# Reading a nanobody interface on a phage protein

The target is a phage protein, or possibly one domain of it. Its site is a helical surface that mixes charged and hydrophobic side chains.

Target sequence: MEAYKERFIKEYTELSERITKLDNMIKKYEEGTLDFTPDCPLDLLIRQSYYMELYRKVLEKRASYEHINIKGV

The binder is a nanobody of 119 residues, starting from: EVQLVESGGGLVQPGGSLRLSCAASGFSVDLYYMSWVRQAPGKGLEWIGRIRLDGSTSYNPSLKSLVTISRDNSKNTLYLQMNSLRAEDTATYYCARNFYGLPNVFDIWGQGTTVTVSS

Backbone model:
């Protein structure tokens, strides 16, 4: 596999993990089950998640054009 | 031209169900947070929920059990499924595009579709 495609898959995977962690924290905050109070306003964390999701969506579209397999199955 | 067009409103009996559609043009719905908002006669705007880029959803807690937001990316269309409708659900229903991930700021609105729940 070409070296840049390996870096691409790693970037996509790590981004997805960070999105999941941030989203889990946001969901706990919204539900009232978070065991600490973040210093950041909730709206800023939601905005951060949006930018990360947008970046991931662009990577997914690039993967289709560049024939990079990012699916876990 | 960026546009949102809602459809599927009408008269429905109490306890009934209705699916609203929101057709988007000029942008891809899977690149923005998208929201449904409603306004009952003589009342203010009430946020119903939003759908994220990955298709996950968040809802107004008071409406969570009654509504489901979904999206068909191939048709560039959002949906609002409403169940167990009551007279208080009578409103004009809007889809709106969230401005750059801001959960309470909307830069594009549809004209709305009216739902009347009556015997």
């Amino acid at each position: 596999m070409e070296a840049y495609k390996e870096r691409f898959i790693k970037e996509y995977t790590e981004l997805s993990e960070r999105i999941t962690k941030l989203d889990n924290m946001i969901k706990k905050y919204e539900e009232g089950t978070l065991d600490f109070t973040p210093d950041c306003p909730l709206d800023l964390l939601i905005r951060q998640s949006y930018y990360m999701e947008l970046y991931r969506k662009v990577l997914e579209k690039r993967a289709s054009y560049e024939h990079i397999n990012i699916k876990g199955v | 031209e960026v546009q949102l067009v809602e459809s599927g409103g009408g008269l429905v009996q109490p306890g009934g169900s209705l699916r609203l559609s929101c057709a988007a043009s000029g942008f891809s719905v899977d690149l923005y947070y998208m929201s449904w908002v409603r306004q009952a006669p003589g009342k203010g705007l009430e946020w119903i929920g939003r759908i994220r880029l990955d298709g996950s959803t968040s809802y107004n807690p008071s409406l969570k059990s009654l509504v489901t937001i979904s999206r068909d990316n191939s048709k560039n269309t959002l949906y609002l499924q409403m169940n167990s409708l009551r007279a208080e659900d009578t409103a004009t229903y809007y889809c709106a595009r969230n401005f750059y991930g801001l959960p309470n700021v909307f830069d594009i609105w549809g004209q709305g579709t009216t739902v009347t729940v009556s015997s």

Every structure and outcome here is computed, and none has been checked by experiment. Numbering is sequential along each chain and follows no antibody scheme. Each candidate makes one or more swaps in the reference, the best binder so far, and is compared with it.

## CDR2 and CDR3 around target Y50

Does G101M leave predicted affinity intact? No, it drops. Binder G101, in CDR3, grazes target I46, R47 and Y50. With methionine the complex cannot be modelled confidently, so a shortage of room is only an inference.

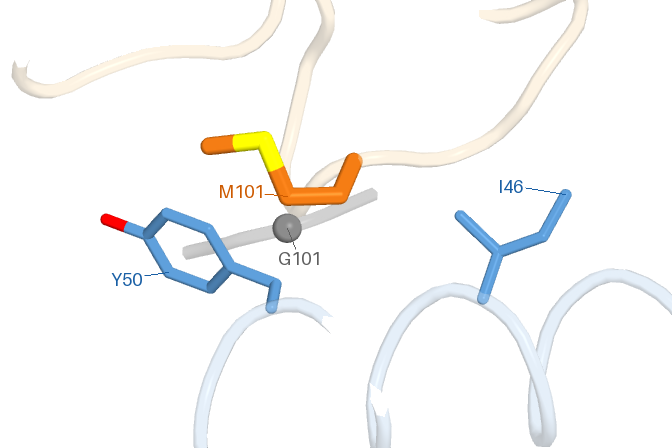
G101M beside target I46 and Y50, with the old side chain gray, the new one orange and target residues blue. Here and below, any dashes link polar atoms that lie close in one sampled model; the description keeps to bonds found in a majority of the models.

Is L53P likely to strengthen binding? No, it is predicted to weaken it. Binder L53, in CDR2, rests against target Y50, E53, L54 and K57, and its backbone hydrogen-bonds to E53. The candidate has no reliable placement, but proline plausibly cannot reproduce leucine's fit.

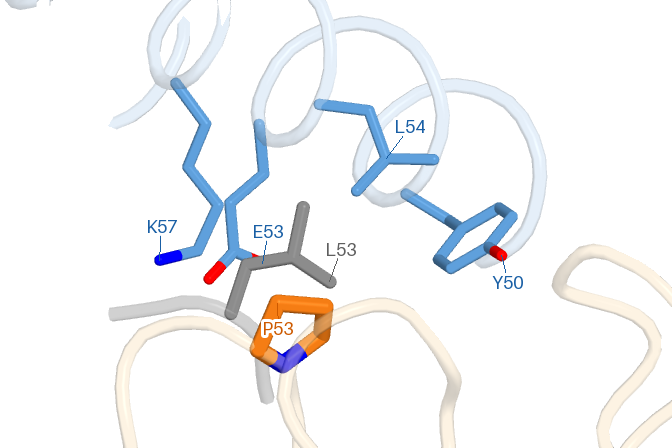
L53P with target Y50, E53, L54 and K57.

How does the candidate with Y32A, R50S and D54E stack up against the reference? Behind it on predicted binding. In the reference, binder Y32 brushes target Y50, while binder R50 and D54 form salt bridges with target E30 and R56, respectively. Serine cannot keep the first bridge, but with three swaps and no trustworthy structure, blame cannot be assigned.

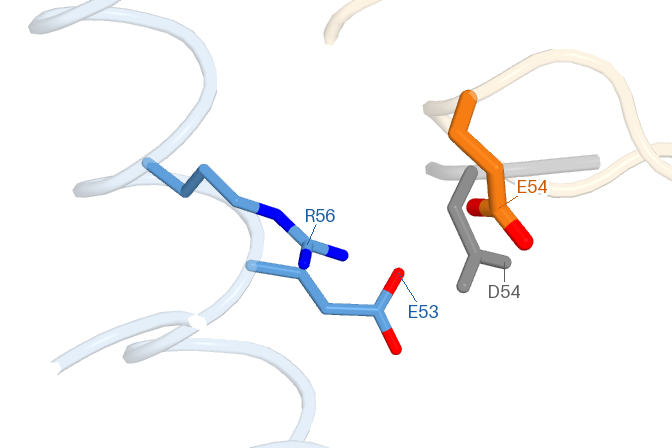
D54E with target E53 and R56.

Does predicted affinity survive G101I? No, it falls. Isoleucine, like methionine, leaves the binding arrangement uncertain. The position may need glycine's small size or its backbone freedom.

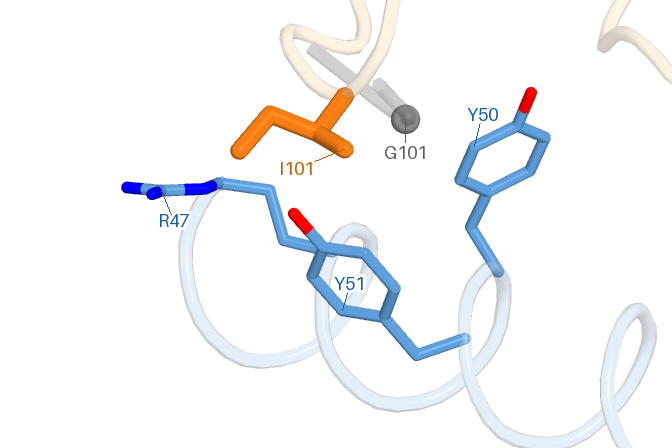
G101I with target R47, Y50 and Y51.

Should D54S be expected to strengthen binding? Yes, and this candidate becomes the reference. Binder D54 pairs with target R56 but also sits near the negative charges of target D23 and E53. Serine gives up the salt bridge and keeps the backbone hydrogen bond to E53, so relief from repulsion probably outweighs the loss. Binder Y33 also trades its hydrogen bond to target E53 for one to the backbone of target I46.

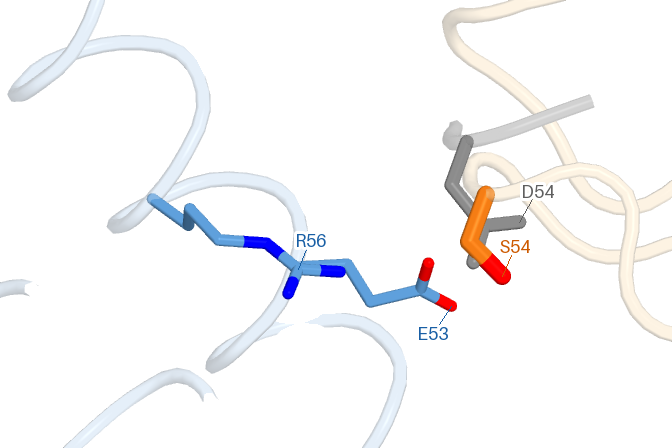
D54S with target E53 and R56.

Where does L53F stand against the reference on predicted binding? Far behind. Leucine fits against target Y50, E53, L54 and K57, whereas phenylalanine yields no dependable model. Taken with proline, this suggests that shape matters here as well as hydrophobicity.

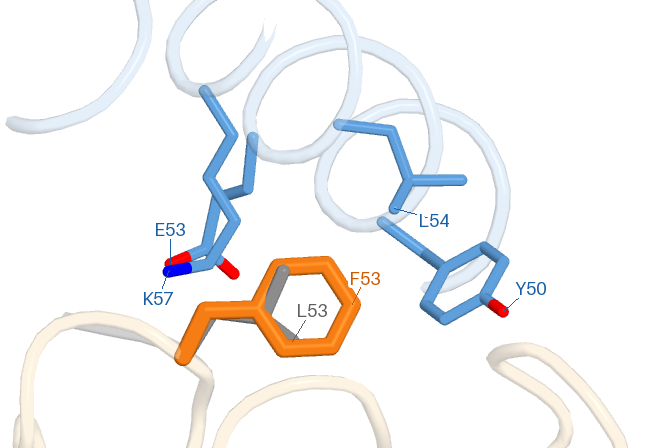
L53F with target Y50, E53, L54 and K57.

## CDR3 along the helix

Does Y100V preserve predicted affinity? Yes, roughly, and the reference stays. Binder Y100 leans on target Y50, while valine leans on neighboring Y51. One nonpolar contact seems to stand in for the other.

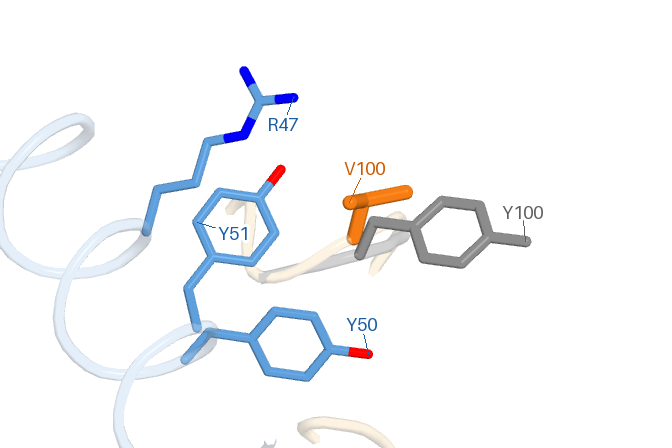
Y100V with target R47, Y50 and Y51.

Is P103A likely to tighten predicted binding? No, it is about neutral and is not kept. Binder P103 sits against target D43 and I46, which alanine hardly reaches. Proline's packing apparently contributes little.

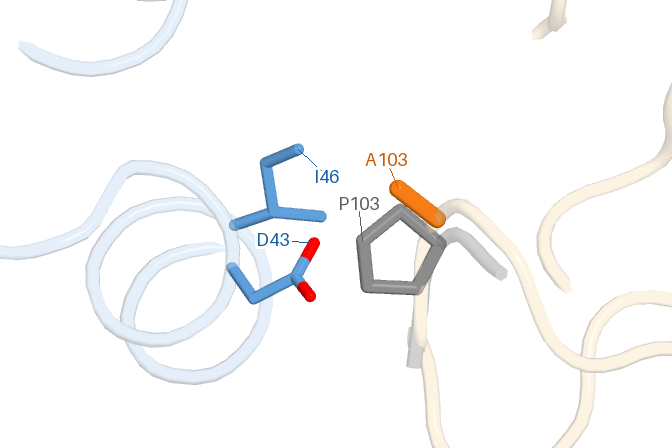
P103A with target D43 and I46.

How does P103I compare with the reference? It trails in predicted binding. Isoleucine keeps the packing against target I46 but not D43. Binder Y33 loses its hydrogen bond to target S49, and binder framework residues P61 and K64 stop resting on target E31. The branched side chain may shift how the whole nanobody sits.

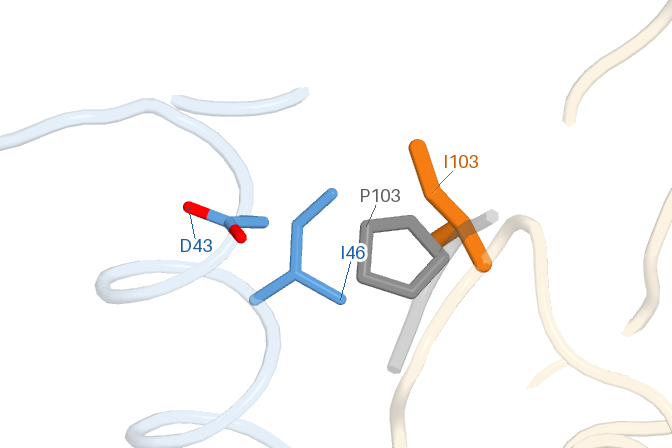
P103I with target D43 and I46.

## Contacts across the loops

Do R52K, G101R and N104D together leave predicted affinity intact? No, it drops sharply. In the reference, binder R52 packs and forms a salt bridge with target D23, while binder G101 and N104 make only glancing contacts. No convincing complex emerges. Losing glycine is a reasonable suspect, though any of the three swaps could contribute.

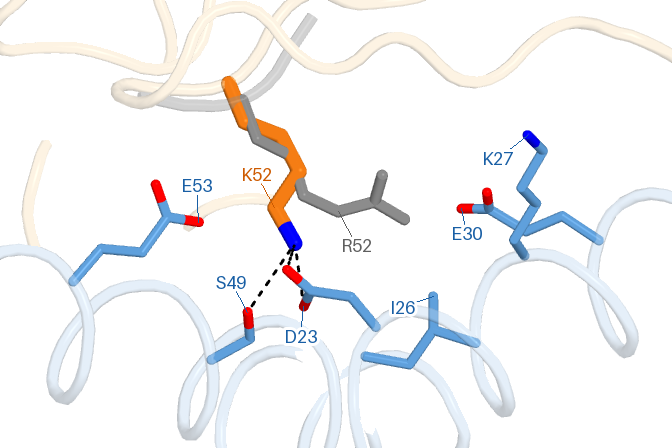
R52K with target D23, I26, K27, E30, S49 and E53.

Are Y32L, S58M and G101M likely to strengthen binding together? No, they are predicted to weaken it greatly. Methionine is a poor substitute for binder S58's hydrogen bond to target E30, and G101M has already fared badly alone. The new contacts are too uncertain to read, and each swap's share is unknown.

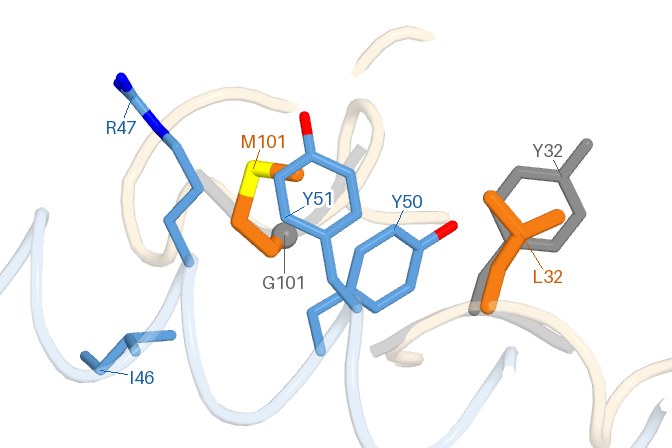
G101M and Y32L with target I46, R47, Y50 and Y51.

## CDR1 and its neighbors

How does L31E stack up on predicted binding? Roughly level, so leucine stays. Either residue at binder position 31 lies against target K57 and makes a backbone hydrogen bond to target Y50. Glutamate's charge brings no salt bridge with the lysine.

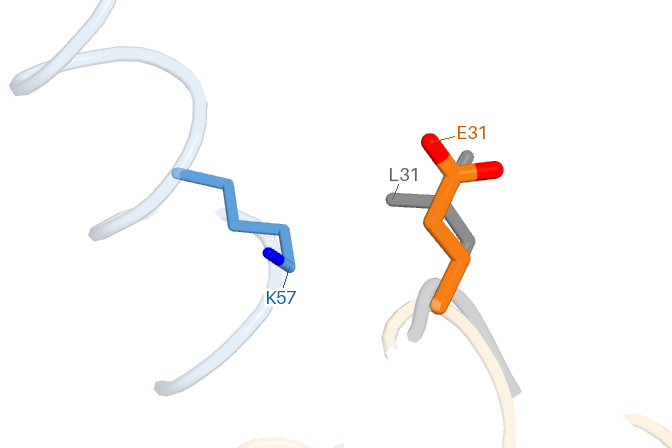
L31E with target K57.

Does predicted affinity hold with Y32G? No, it declines. Both residues only skim target Y50, but their binder neighbors change: L31 loses its backbone hydrogen bond to target Y50, and Y33 trades its bond to the target I46 backbone for one to E53. The tyrosine at position 32 may help hold CDR1 in shape.

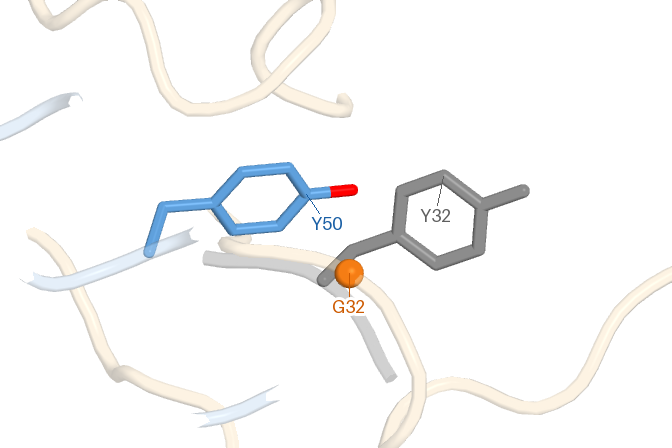
Y32G with target Y50.

Is S54W expected to improve binding? No, the prediction is weaker. Tryptophan keeps the backbone hydrogen bond to target E53 and adds packing there, while binder Y33 and Y100 gain hydrogen bonds to target E53 and R47, respectively. These gains do not explain the decline; perhaps bulk is costly in this charged patch.

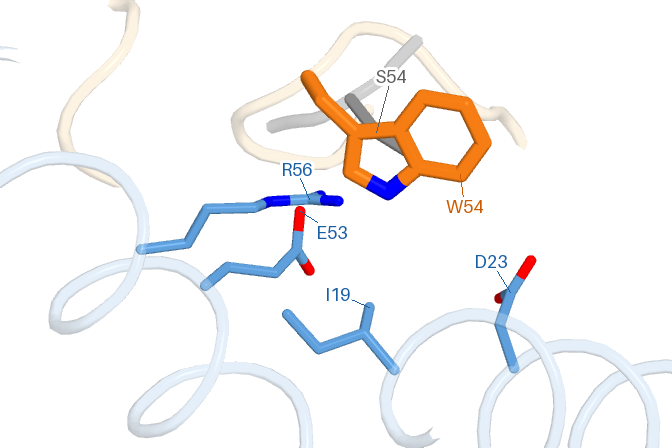
S54W with target I19, D23, E53 and R56.

Where does Y33N place against the reference? About even in predicted binding, and it is not adopted. Binder Y33 packs against target I46 and Y50 and hydrogen-bonds to their backbones and to target S49. Asparagine keeps only faint contact. A new hydrogen bond from binder S54 to target D23 may compensate, but the contacts do not fully explain the tolerance.

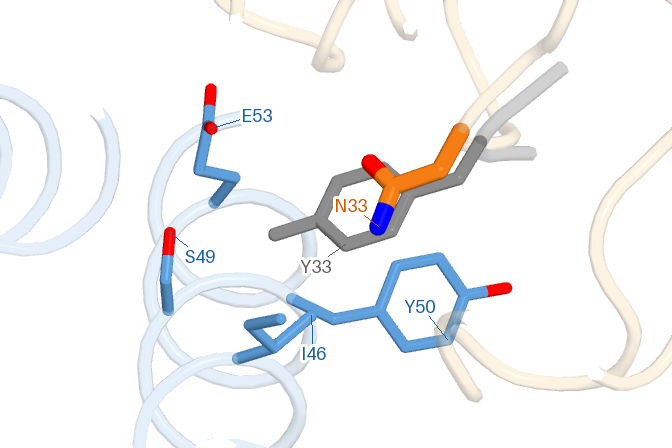
Y33N with target I46, S49, Y50 and E53.

Do L31W, T57E and P103R leave predicted affinity unchanged? No, it actually rises, and all three enter the reference. Binder W31 extends leucine's packing on target K57 to L54, V58 and K61. Binder R103 adds a salt bridge with target D43 and reaches L42, while binder E57 loses threonine's backbone hydrogen bond to target K27. Binder R52 also gains a salt bridge with target E53. This candidate alone cannot apportion the credit.

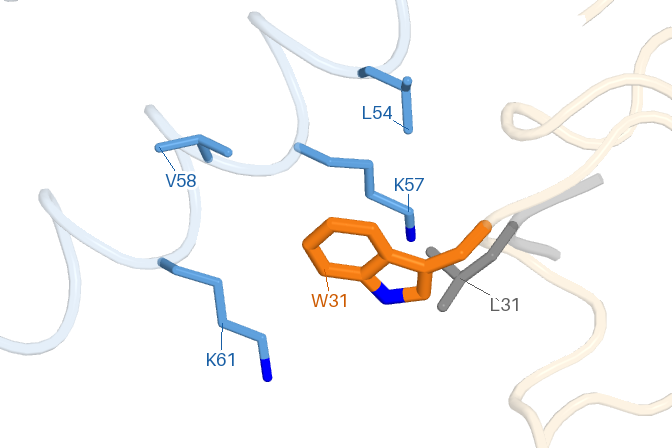
L31W with target L54, K57, V58 and K61.

Is the reversal W31L likely to strengthen binding? No, it is predicted to weaken it. Leucine keeps the backbone bond to target Y50 and the packing on K57, but gives up target L54, V58 and K61. Binder D30 and Y100 also lose contacts. This single swap shows that tryptophan contributes, probably because its broad ring covers nonpolar side chains and the carbon stems of the lysines.

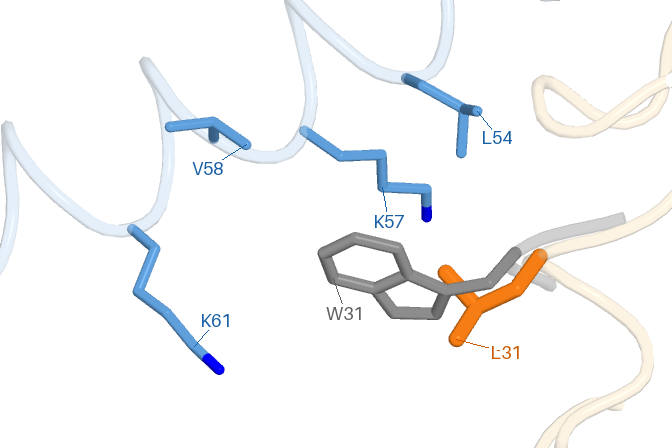
W31L with target L54, K57, V58 and K61.

## The flanks near target K27 and Y51

How does S58N measure up on predicted binding? Ahead, making it the reference. Binder S58 by now only brushes target K27 and E30. Asparagine hydrogen-bonds to target D23 and settles against K27, so its longer polar side chain seems to span the gap better. Hydrogen bonds also rearrange around binder Y33 and S54, so the gain may not be wholly local.

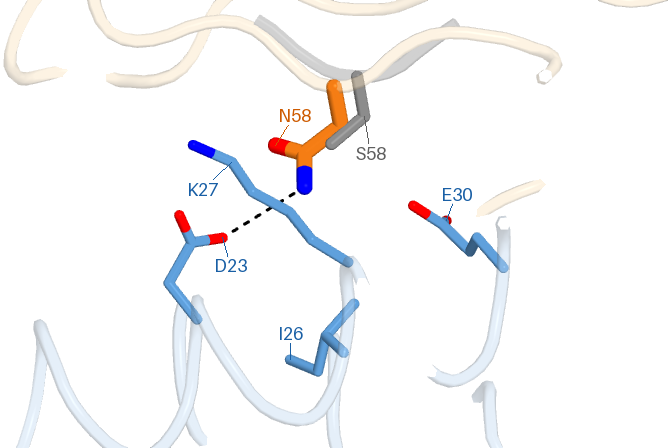
S58N with target D23, I26, K27 and E30.

Does Y100G leave predicted affinity intact? Yes, it is about the same, and the reference stands. Here tyrosine and glycine alike make only light contact with target R47, Y50 and Y51, while contacts elsewhere are both gained and lost. As with valine, the ring appears dispensable.

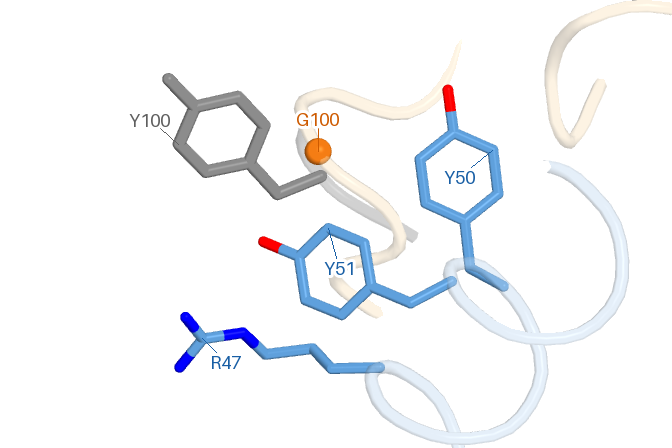
Y100G with target R47, Y50 and Y51.

## The whole interface

The best design carries L31W, D54S, T57E, S58N and P103R. Its predicted binding is far better than that of the start, and its interface is modelled with moderate confidence.

Final sequence: EVQLVESGGGLVQPGGSLRLSCAASGFSVDWYYMSWVRQAPGKGLEWIGRIRLSGSENYNPSLKSLVTISRDNSKNTLYLQMNSLRAEDTATYYCARNFYGLRNVFDIWGQGTTVTVSS

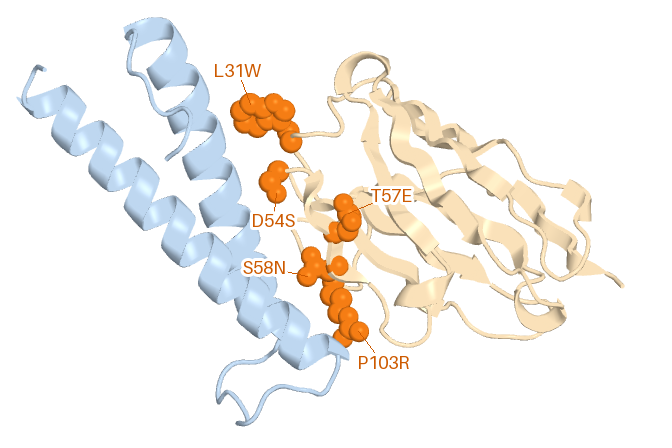
The final complex, with the target pale blue, the binder pale orange and side chains that differ from the start as orange spheres.

For packing, the predictions favor a broad aromatic at binder position 31, over target L54, K57 and V58, and leucine at binder position 53. Near the target's acidic D23 and E53, they favor neutral polar binder residues: a small serine at 54 and asparagine at 58.

Salt bridges surround these contacts, joining binder D30 to target K57, binder R50 to target E30, binder R52 to target D23 and E53, and binder K64 to target E31, though none is tested alone. Binder E57 and R103 also lack separate tests, and R103's bridge to target D43 is absent from the final model.

Binder position 100 tolerates smaller residues, and 33 accepts asparagine despite tyrosine's many contacts. The predictions disfavor bulky replacements for binder G101, proline or phenylalanine at 53, aspartate or tryptophan at 54, glycine at 32 and isoleucine at 103.